# Side-chain substitutions in a minibinder against adenylate kinase

The target is adenylate kinase from Alphaproteobacteria.

Target sequence: MADELDRILIVGNGGSGKTWLSGRLASRLRLPVIHMDDLRWQPGRYGVARDNQIVAREVAEAGNAEQWLMEGVYGWLARIVVPRATTMIWLDIPEEECIQNVRLRGIQGGGSEQAFEDLLEWVAGYRTRSNTSCFAAHLALYDAFPSSKVRLKSRDEITSYLGRLPE

Starting binder sequence: SRQELFDRAFEVFLIVMAAQGQDGKGFQPFLASEFAANPGLSIREFLVEIFVGLLKNDDDDEKKIKKYRKVAEKEVDKAIAAS

Co-folded model of the target and the binder:
């Protein structure tokens, strides 16, 4: 039988702490990590999209492994691996906190000021946008998920969750 | 049976993927879950919606989605005829 921590899916807004938590969990649980952004964009060119069907296939193939940790904002990719996931973690962090986190990191990877402002605006729109990478889409995935799941609403809750895990 | 219908849908899906030079076998758990959640769709309708979802970007407008739907319909119909 699969352990409930064998295949972990982390979803949440930009700036919610998905990458930070995934690094800590992967190290502690010795899980291979897939960051959906690494598949979504061309290597070294964040924002330059790859073919969606190719990305979806890569995610589907990775999801067939017995152990993994996958994190991303993309509900259309998350849906592909939900049937194999043993635990779902939703980082439902207030938009204001997510925006603050993105601002503290600043412009990444040689990006422009306009691209950075677009990112902040996109992050602020978590509850108002109507795509697969929004609050309503993440809520729908979470509510329908039939196995072990946890919704974390603050940085303190994320830290507390990490402290409850073995090791 | 519902399982026989799914087996047929998956066979057609694999034909569409192969026509694009891709191995679709890894999608089986996803397709099984989606098929079970959509009992009111025919195999054709189900597969069209799956491929629309795989083709579109998250922010695509209705015009682009209609274009992808036409592409998906064409490829699904071709694969059904070939099977």
């Amino acid at each position: 039988m699969a352990d409930e921590l064998d295949r972990i899916l982390i979803v949440g807004n930009g700036g919610s702490g998905k990458t930070w938590l995934s690094g800590r969990l992967a190290s502690r649980l010795r899980l291979p990590v897939i960051h959906m952004d690494d598949l979504r964009w061309q290597p070294g060119r964040y924002g330059v999209a790859r073919d969606n069907q190719i990305v979806a296939r890569e995610v589907a193939e990775a999801g067939n492994a017995e152990q993994w940790l996958m994190e991303g904002v993309y509900g259309w990719l998350a849906r592909i691996v939900v049937p194999r996931a043993t635990t779902m973690i939703w980082l439902d962090i207030p938009e204001e906190e997510c925006i603050q986190n993105v601002r503290l990191r600043g412009i990444q990877g040689g990006g422009s000021e306009q691209a950075f402002e677009d990112l902040l605006e996109w992050v602020a729109g978590y509850r108002t946008r109507s795509n697969t990478s929004c609050f309503a889409a993440h809520l729908a995935l979470y509510d329908a998920f039939p196995s072990s799941k946890v919704r974390l609403k603050s940085r303190d809750e994320i830290t507390s969750y990490l402290g409850r895990l073995p090791e | 049976s519902r399982q026989e219908l799914f087996d047929r849908a998956f066979e057609v899906f694999l034909i569409v993927m192969a026509a694009q030079g891709q191995d679709g076998k890894g999608f089986q758990p996803f397709l099984a879950s989606e098929f079970a959640a959509n009992p009111g769709l025919s195999i054709r309708e189900f597969l069209v919606e799956i491929f629309v979802g795989l083709l579109k970007n998250d922010d695509d407008d209705e015009k682009k989605i209609k274009k992808y739907r036409k592409v998906a319909e064409k490829e699904v119909d071709k694969a059904i005829a070939a099977s």

All structures and outcomes here come from computer predictions, not laboratory measurements.

## Gly26→Arg

What does arginine do at position 26, in the binder's second helix?

Prediction: Gly26→Arg is expected to give a much weaker binder. The glycine backbone hydrogen-bonds to target Asn64, whereas the arginine design cannot be placed reliably. A long, charged side chain may not fit here.

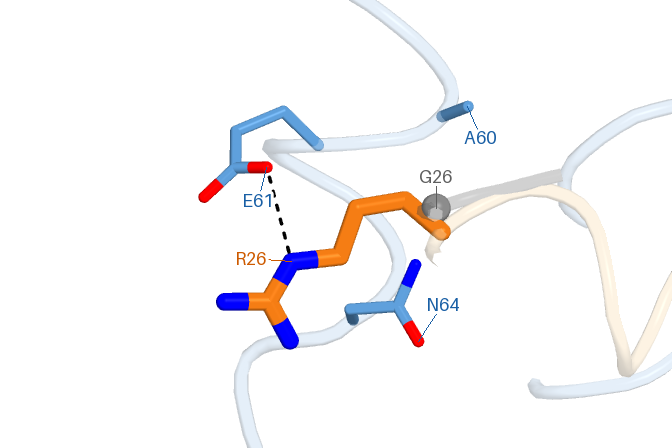
Gly26→Arg, with the old residue in gray, the new one in orange, and target Ala60, Glu61 and Asn64 in blue. In every panel, a dashed line is a polar contact in that particular model; the text follows the consensus of the predictions, so the two can differ.

## Phe27→Tyr

How does a hydroxyl on the neighboring ring fare?

Prediction: Phe27→Tyr is far inferior by the score. Phenylalanine rests against target Ala56, Arg57, Ala60 and Ile80. Tyrosine adds a hydrogen bond to the Arg57 backbone but loses Ile80, and hydrogen bonds elsewhere shift or disappear. This largely nonpolar patch seems to prefer a plain ring.

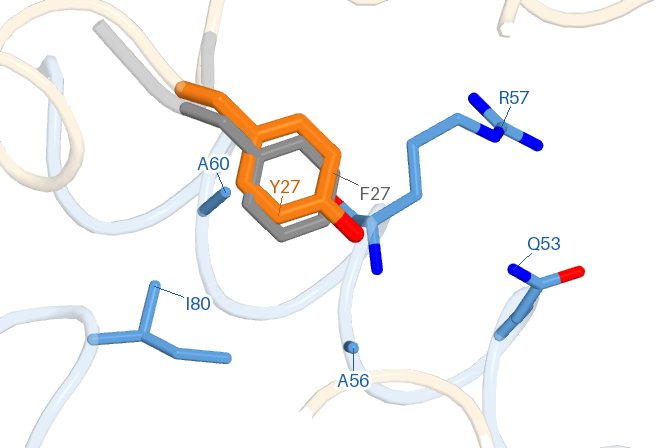
Phe27→Tyr with target Gln53, Ala56, Arg57, Ala60 and Ile80.

## Phe30→Val

What happens when valine replaces the ring one turn along?

Prediction: Phe30→Val underperforms badly in silico. Phenylalanine lies against target Arg79 and Ile80, while valine reaches only Ile80. The broad ring probably covers hydrocarbon surface that a short side chain cannot.

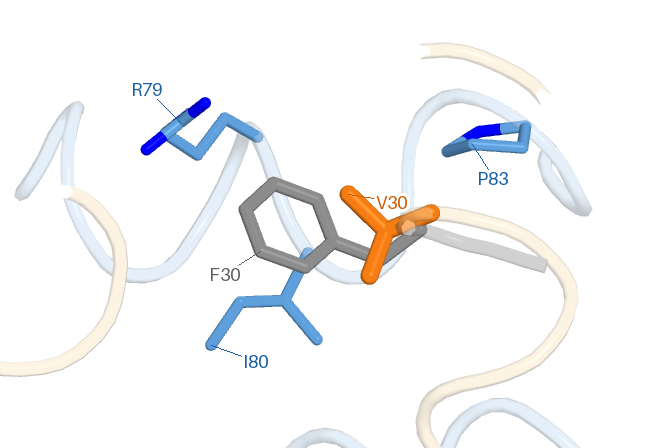
Phe30→Val beside target Arg79, Ile80 and Pro83.

## Asp58→Ile

How does a hydrophobic residue suit the binder's loop after helix 3?

Prediction: Asp58→Ile is predicted to be severely damaging. Aspartate hydrogen-bonds to both the backbones and side chains of target Thr132 and Ser133. Isoleucine's side chain cannot form such bonds, which may explain why no dependable complex emerges.

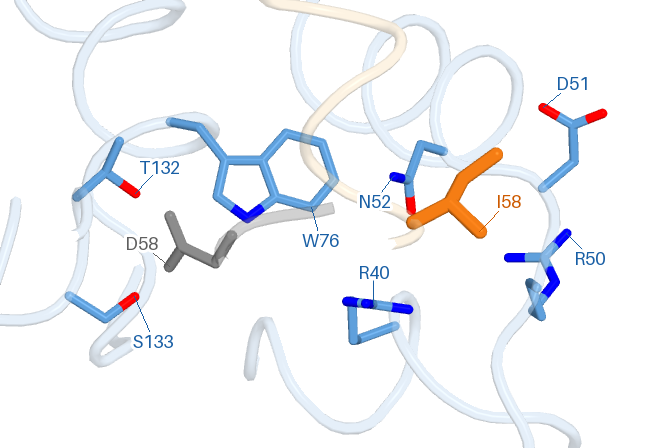
Asp58→Ile, overlaid on the earlier pose, with target residues including Asn52, Trp76, Thr132 and Ser133.

## Asp58→Asn

What about a neutral amide of similar shape there?

Prediction: The Asp58→Asn design is predicted to bind far worse. Asparagine still bonds to the side chains of target Thr132 and Ser133, but not to their backbones, and its own backbone now bonds to target Asn131. Both substitutions suggest that this target loop needs a carboxylate, with its charge and paired acceptor oxygens.

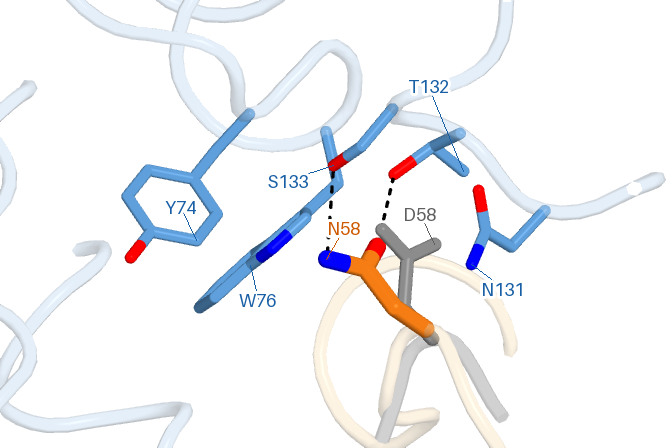
Asp58→Asn among target Tyr74, Trp76, Asn131, Thr132 and Ser133.

## Ser33→Leu

What follows from a larger, oilier residue at position 33 in helix 2?

Prediction: Ser33→Leu is inferior by the score. Serine and leucine both touch target Pro83, so the contacts leave the decline unexplained.

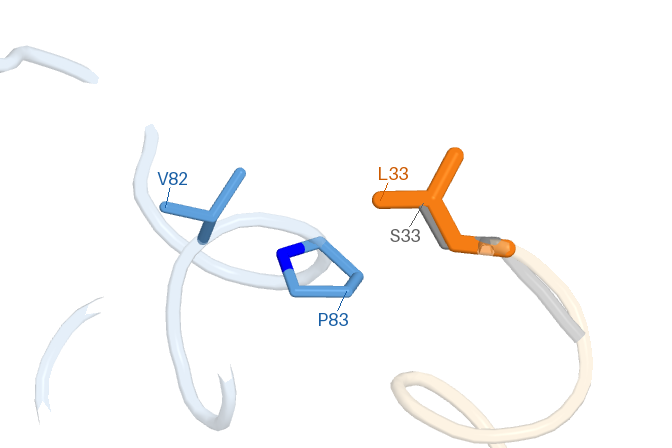
Ser33→Leu next to target Val82 and Pro83.

## Leu54→Phe

How does the binder's third helix respond to an added ring?

Prediction: Leu54→Phe is expected to make a weaker binder. Leucine meets target Gln53, and phenylalanine also reaches Ala56. However, binder Gln22 stops packing against target Arg57, and binder Phe27 loses target Ile80, so the extra bulk may unsettle nearby packing.

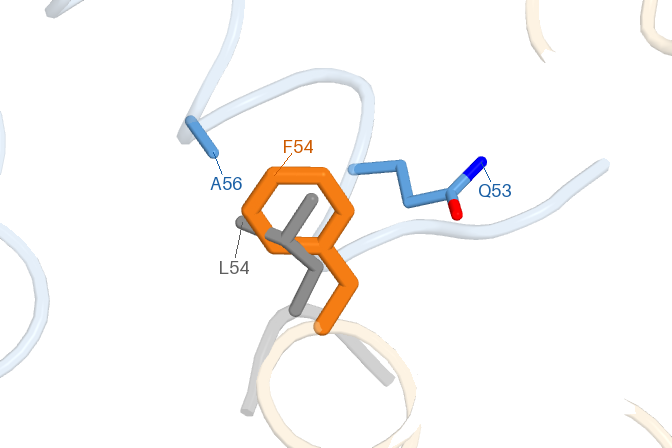
Leu54→Phe with target Gln53 and Ala56.

## Asp59→Gln

What is the effect of glutamine at loop position 59?

Prediction: Asp59→Gln underperforms in silico. Aspartate hydrogen-bonds to target Asn131, while glutamine finds no lasting partner. Binder Asp58 also loses its packing against target Thr132 and its bond to the Ser133 backbone, so part of the cost may be indirect.

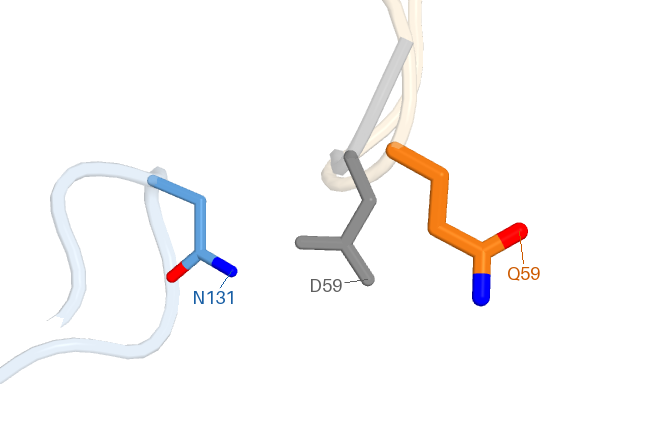
Asp59→Gln near target Asn131.

## Gly26→Ala

What does a single methyl group do at position 26?

Prediction: Gly26→Ala is predicted to be advantageous. Alanine keeps the backbone hydrogen bond to target Asn64 and adds packing against Ala60 and Glu61, although binder Phe27 loses target Ile80. The methyl plausibly fills a space too small for arginine, and alanine generally stabilizes helices more than glycine does. This design replaces the start as the parent sequence, on which substitutions are made.

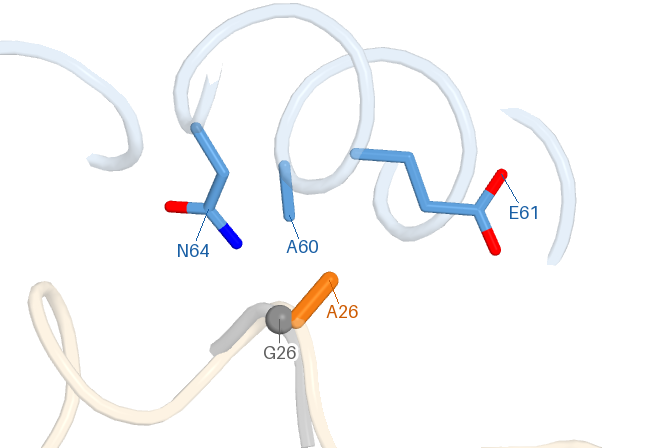
Gly26→Ala with target Ala60, Glu61 and Asn64.

## Phe27→Tyr alongside Ala26

How does tyrosine fare with alanine next door?

Prediction: With Phe27→Tyr, the design is predicted to bind worse than the parent sequence. Both rings contact target Ala56, Arg57 and Ala60. Tyrosine again bonds to the Arg57 backbone, while binder Asp59 loses its bond to target Asn131. The new bond may not repay the cost of taking a hydroxyl out of water.

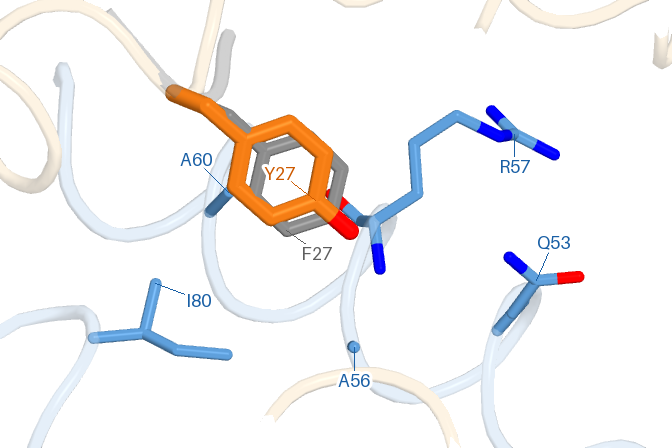
Phe27→Tyr amid target Gln53, Ala56, Arg57, Ala60 and Ile80.

## Gln20→Asn

Does shortening an amide side chain in helix 1 matter?

Prediction: Gln20→Asn is predicted to be tolerated, with little change. Either residue only grazes target Gln53, so length probably counts for little. The parent sequence keeps Gln20.

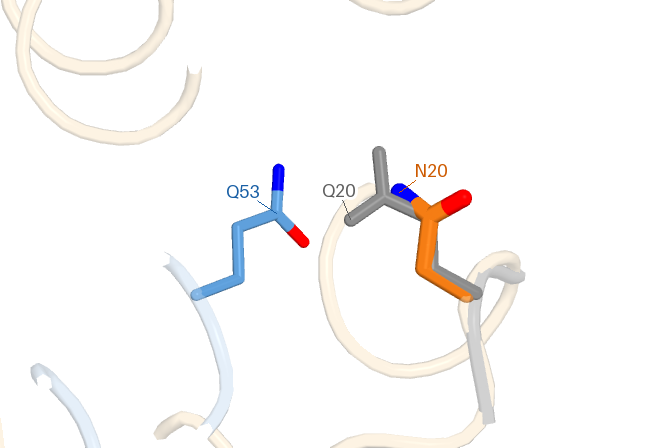
Gln20→Asn beside target Gln53.

## Glu34→Asp

Does shortening an acidic side chain in helix 2 matter?

Prediction: By the score, Glu34→Asp is far inferior. Glutamate forms a salt bridge with target Arg79, but with aspartate the binder's placement becomes uncertain. Since the charge is unchanged, lost reach is a likely cause.

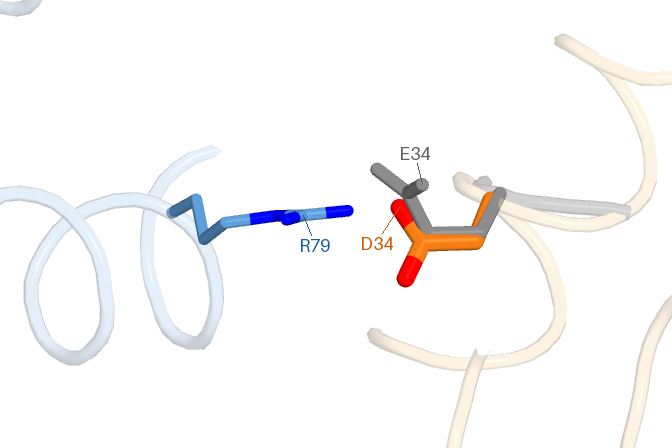
Glu34→Asp, superimposed on the earlier pose, with target Arg79.

## Lys56→Asn

What comes of exchanging lysine for asparagine at the end of helix 3?

Prediction: Lys56→Asn performs about the same in silico. The lysine backbone hydrogen-bonds to target Asn52, whereas asparagine only brushes Asn52 and Trp76. Gains elsewhere, including binder Phe27 returning to target Ile80, may offset hydrogen bonds lost here and at binder Asn57 and Asp59. The parent sequence retains Lys56.

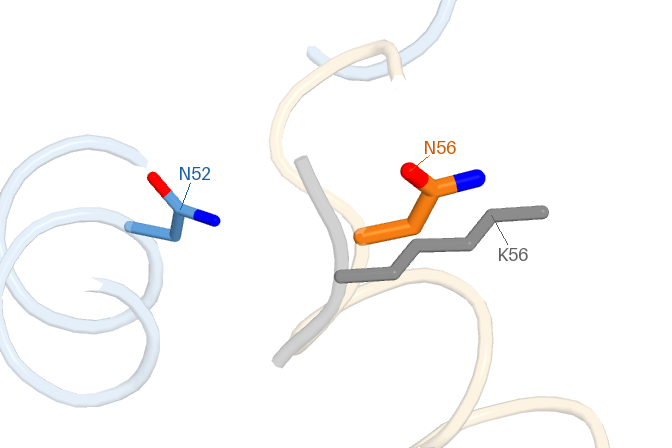
Lys56→Asn near target Asn52.

## Asn57→Gly

What happens when loop position 57 has no side chain?

Prediction: Asn57→Gly outperforms the parent sequence in silico and is carried forward. Asparagine hydrogen-bonds to target Asn52, while glycine merely skims Asn52, Trp76 and Thr132. Binder Lys56, Asp58 and Asp59 also lose interactions, so contacts do not explain the gain. Glycine may let the loop adopt a less strained shape.

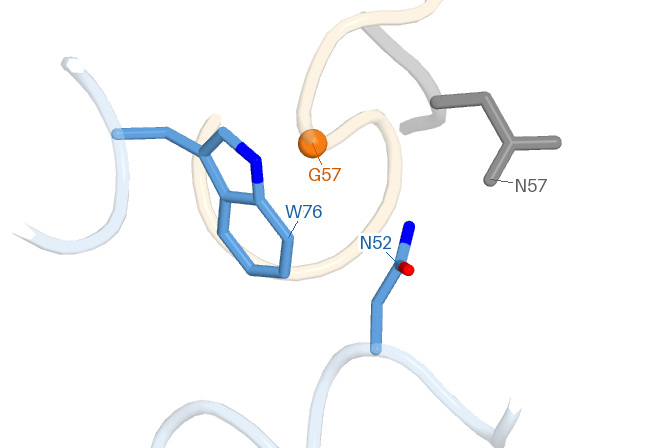
Asn57→Gly with target Asn52 and Trp76.

## Phe30→Gly

And when helical position 30 has no side chain?

Prediction: Phe30→Gly is predicted to be damaging. The ring's packing against target Arg79 and Ile80 gives way to faint contact with Ile80 and Pro83, although binder Glu34 now leans against Arg79. As with valine, lost nonpolar coverage is a plausible cause.

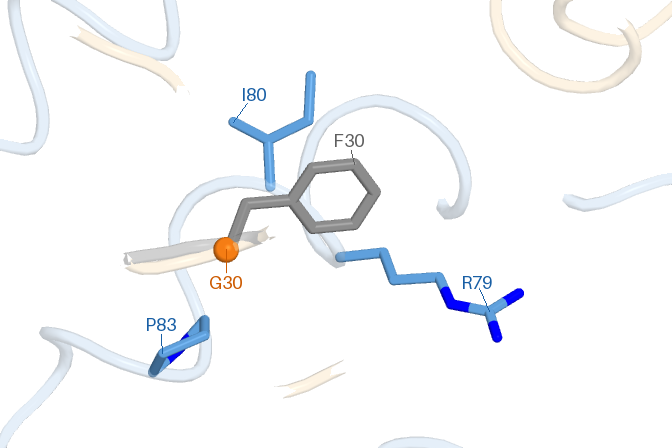
Phe30→Gly beside target Arg79, Ile80 and Pro83.

## Gly26→Ala with Asn57→Gly

The top-ranked design carries these two substitutions and is predicted to bind far better than the start, with a confidently modelled interface.

Final sequence: SRQELFDRAFEVFLIVMAAQGQDGKAFQPFLASEFAANPGLSIREFLVEIFVGLLKGDDDDEKKIKKYRKVAEKEVDKAIAAS

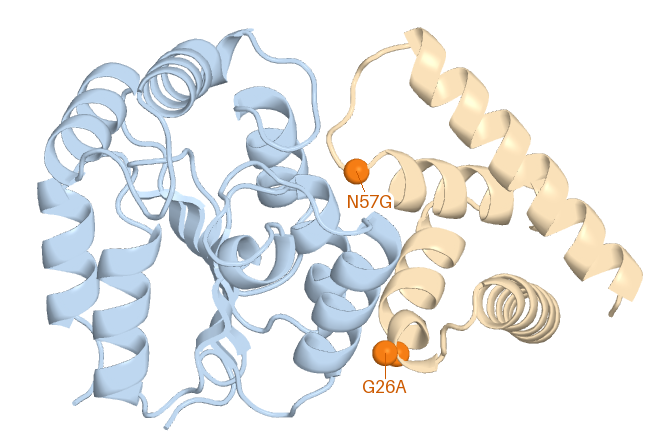
The whole final complex, with the target in pale blue, the binder in pale orange, and Gly26→Ala and Asn57→Gly as orange spheres.

## What this target wants from a binder

The predictions favor close nonpolar packing along binder helix 2. That means a small alanine at 26 against target Ala60 and Glu61, phenylalanine at 27 against target Ala56, Arg57, Ala60 and Ile80, and phenylalanine at 30 across target Arg79 and Ile80.

They also favor two specific acids on the binder: Glu34, which reaches target Arg79, and Asp58, which bonds to target Thr132 and Ser133. On either side of Asp58, glycine is preferred to asparagine at 57 and aspartate to glutamine at 59. Binder positions 20 and 56 tolerate asparagine.

The predictions argue against arginine at 26, a hydroxyl on the ring at 27, small residues at 30, a shorter acid at 34 and loss of the carboxylate at 58. The bulkier Leu33 and Phe54 are also disfavored. As Tyr27 and Phe54 show, a new contact does not by itself improve predicted binding.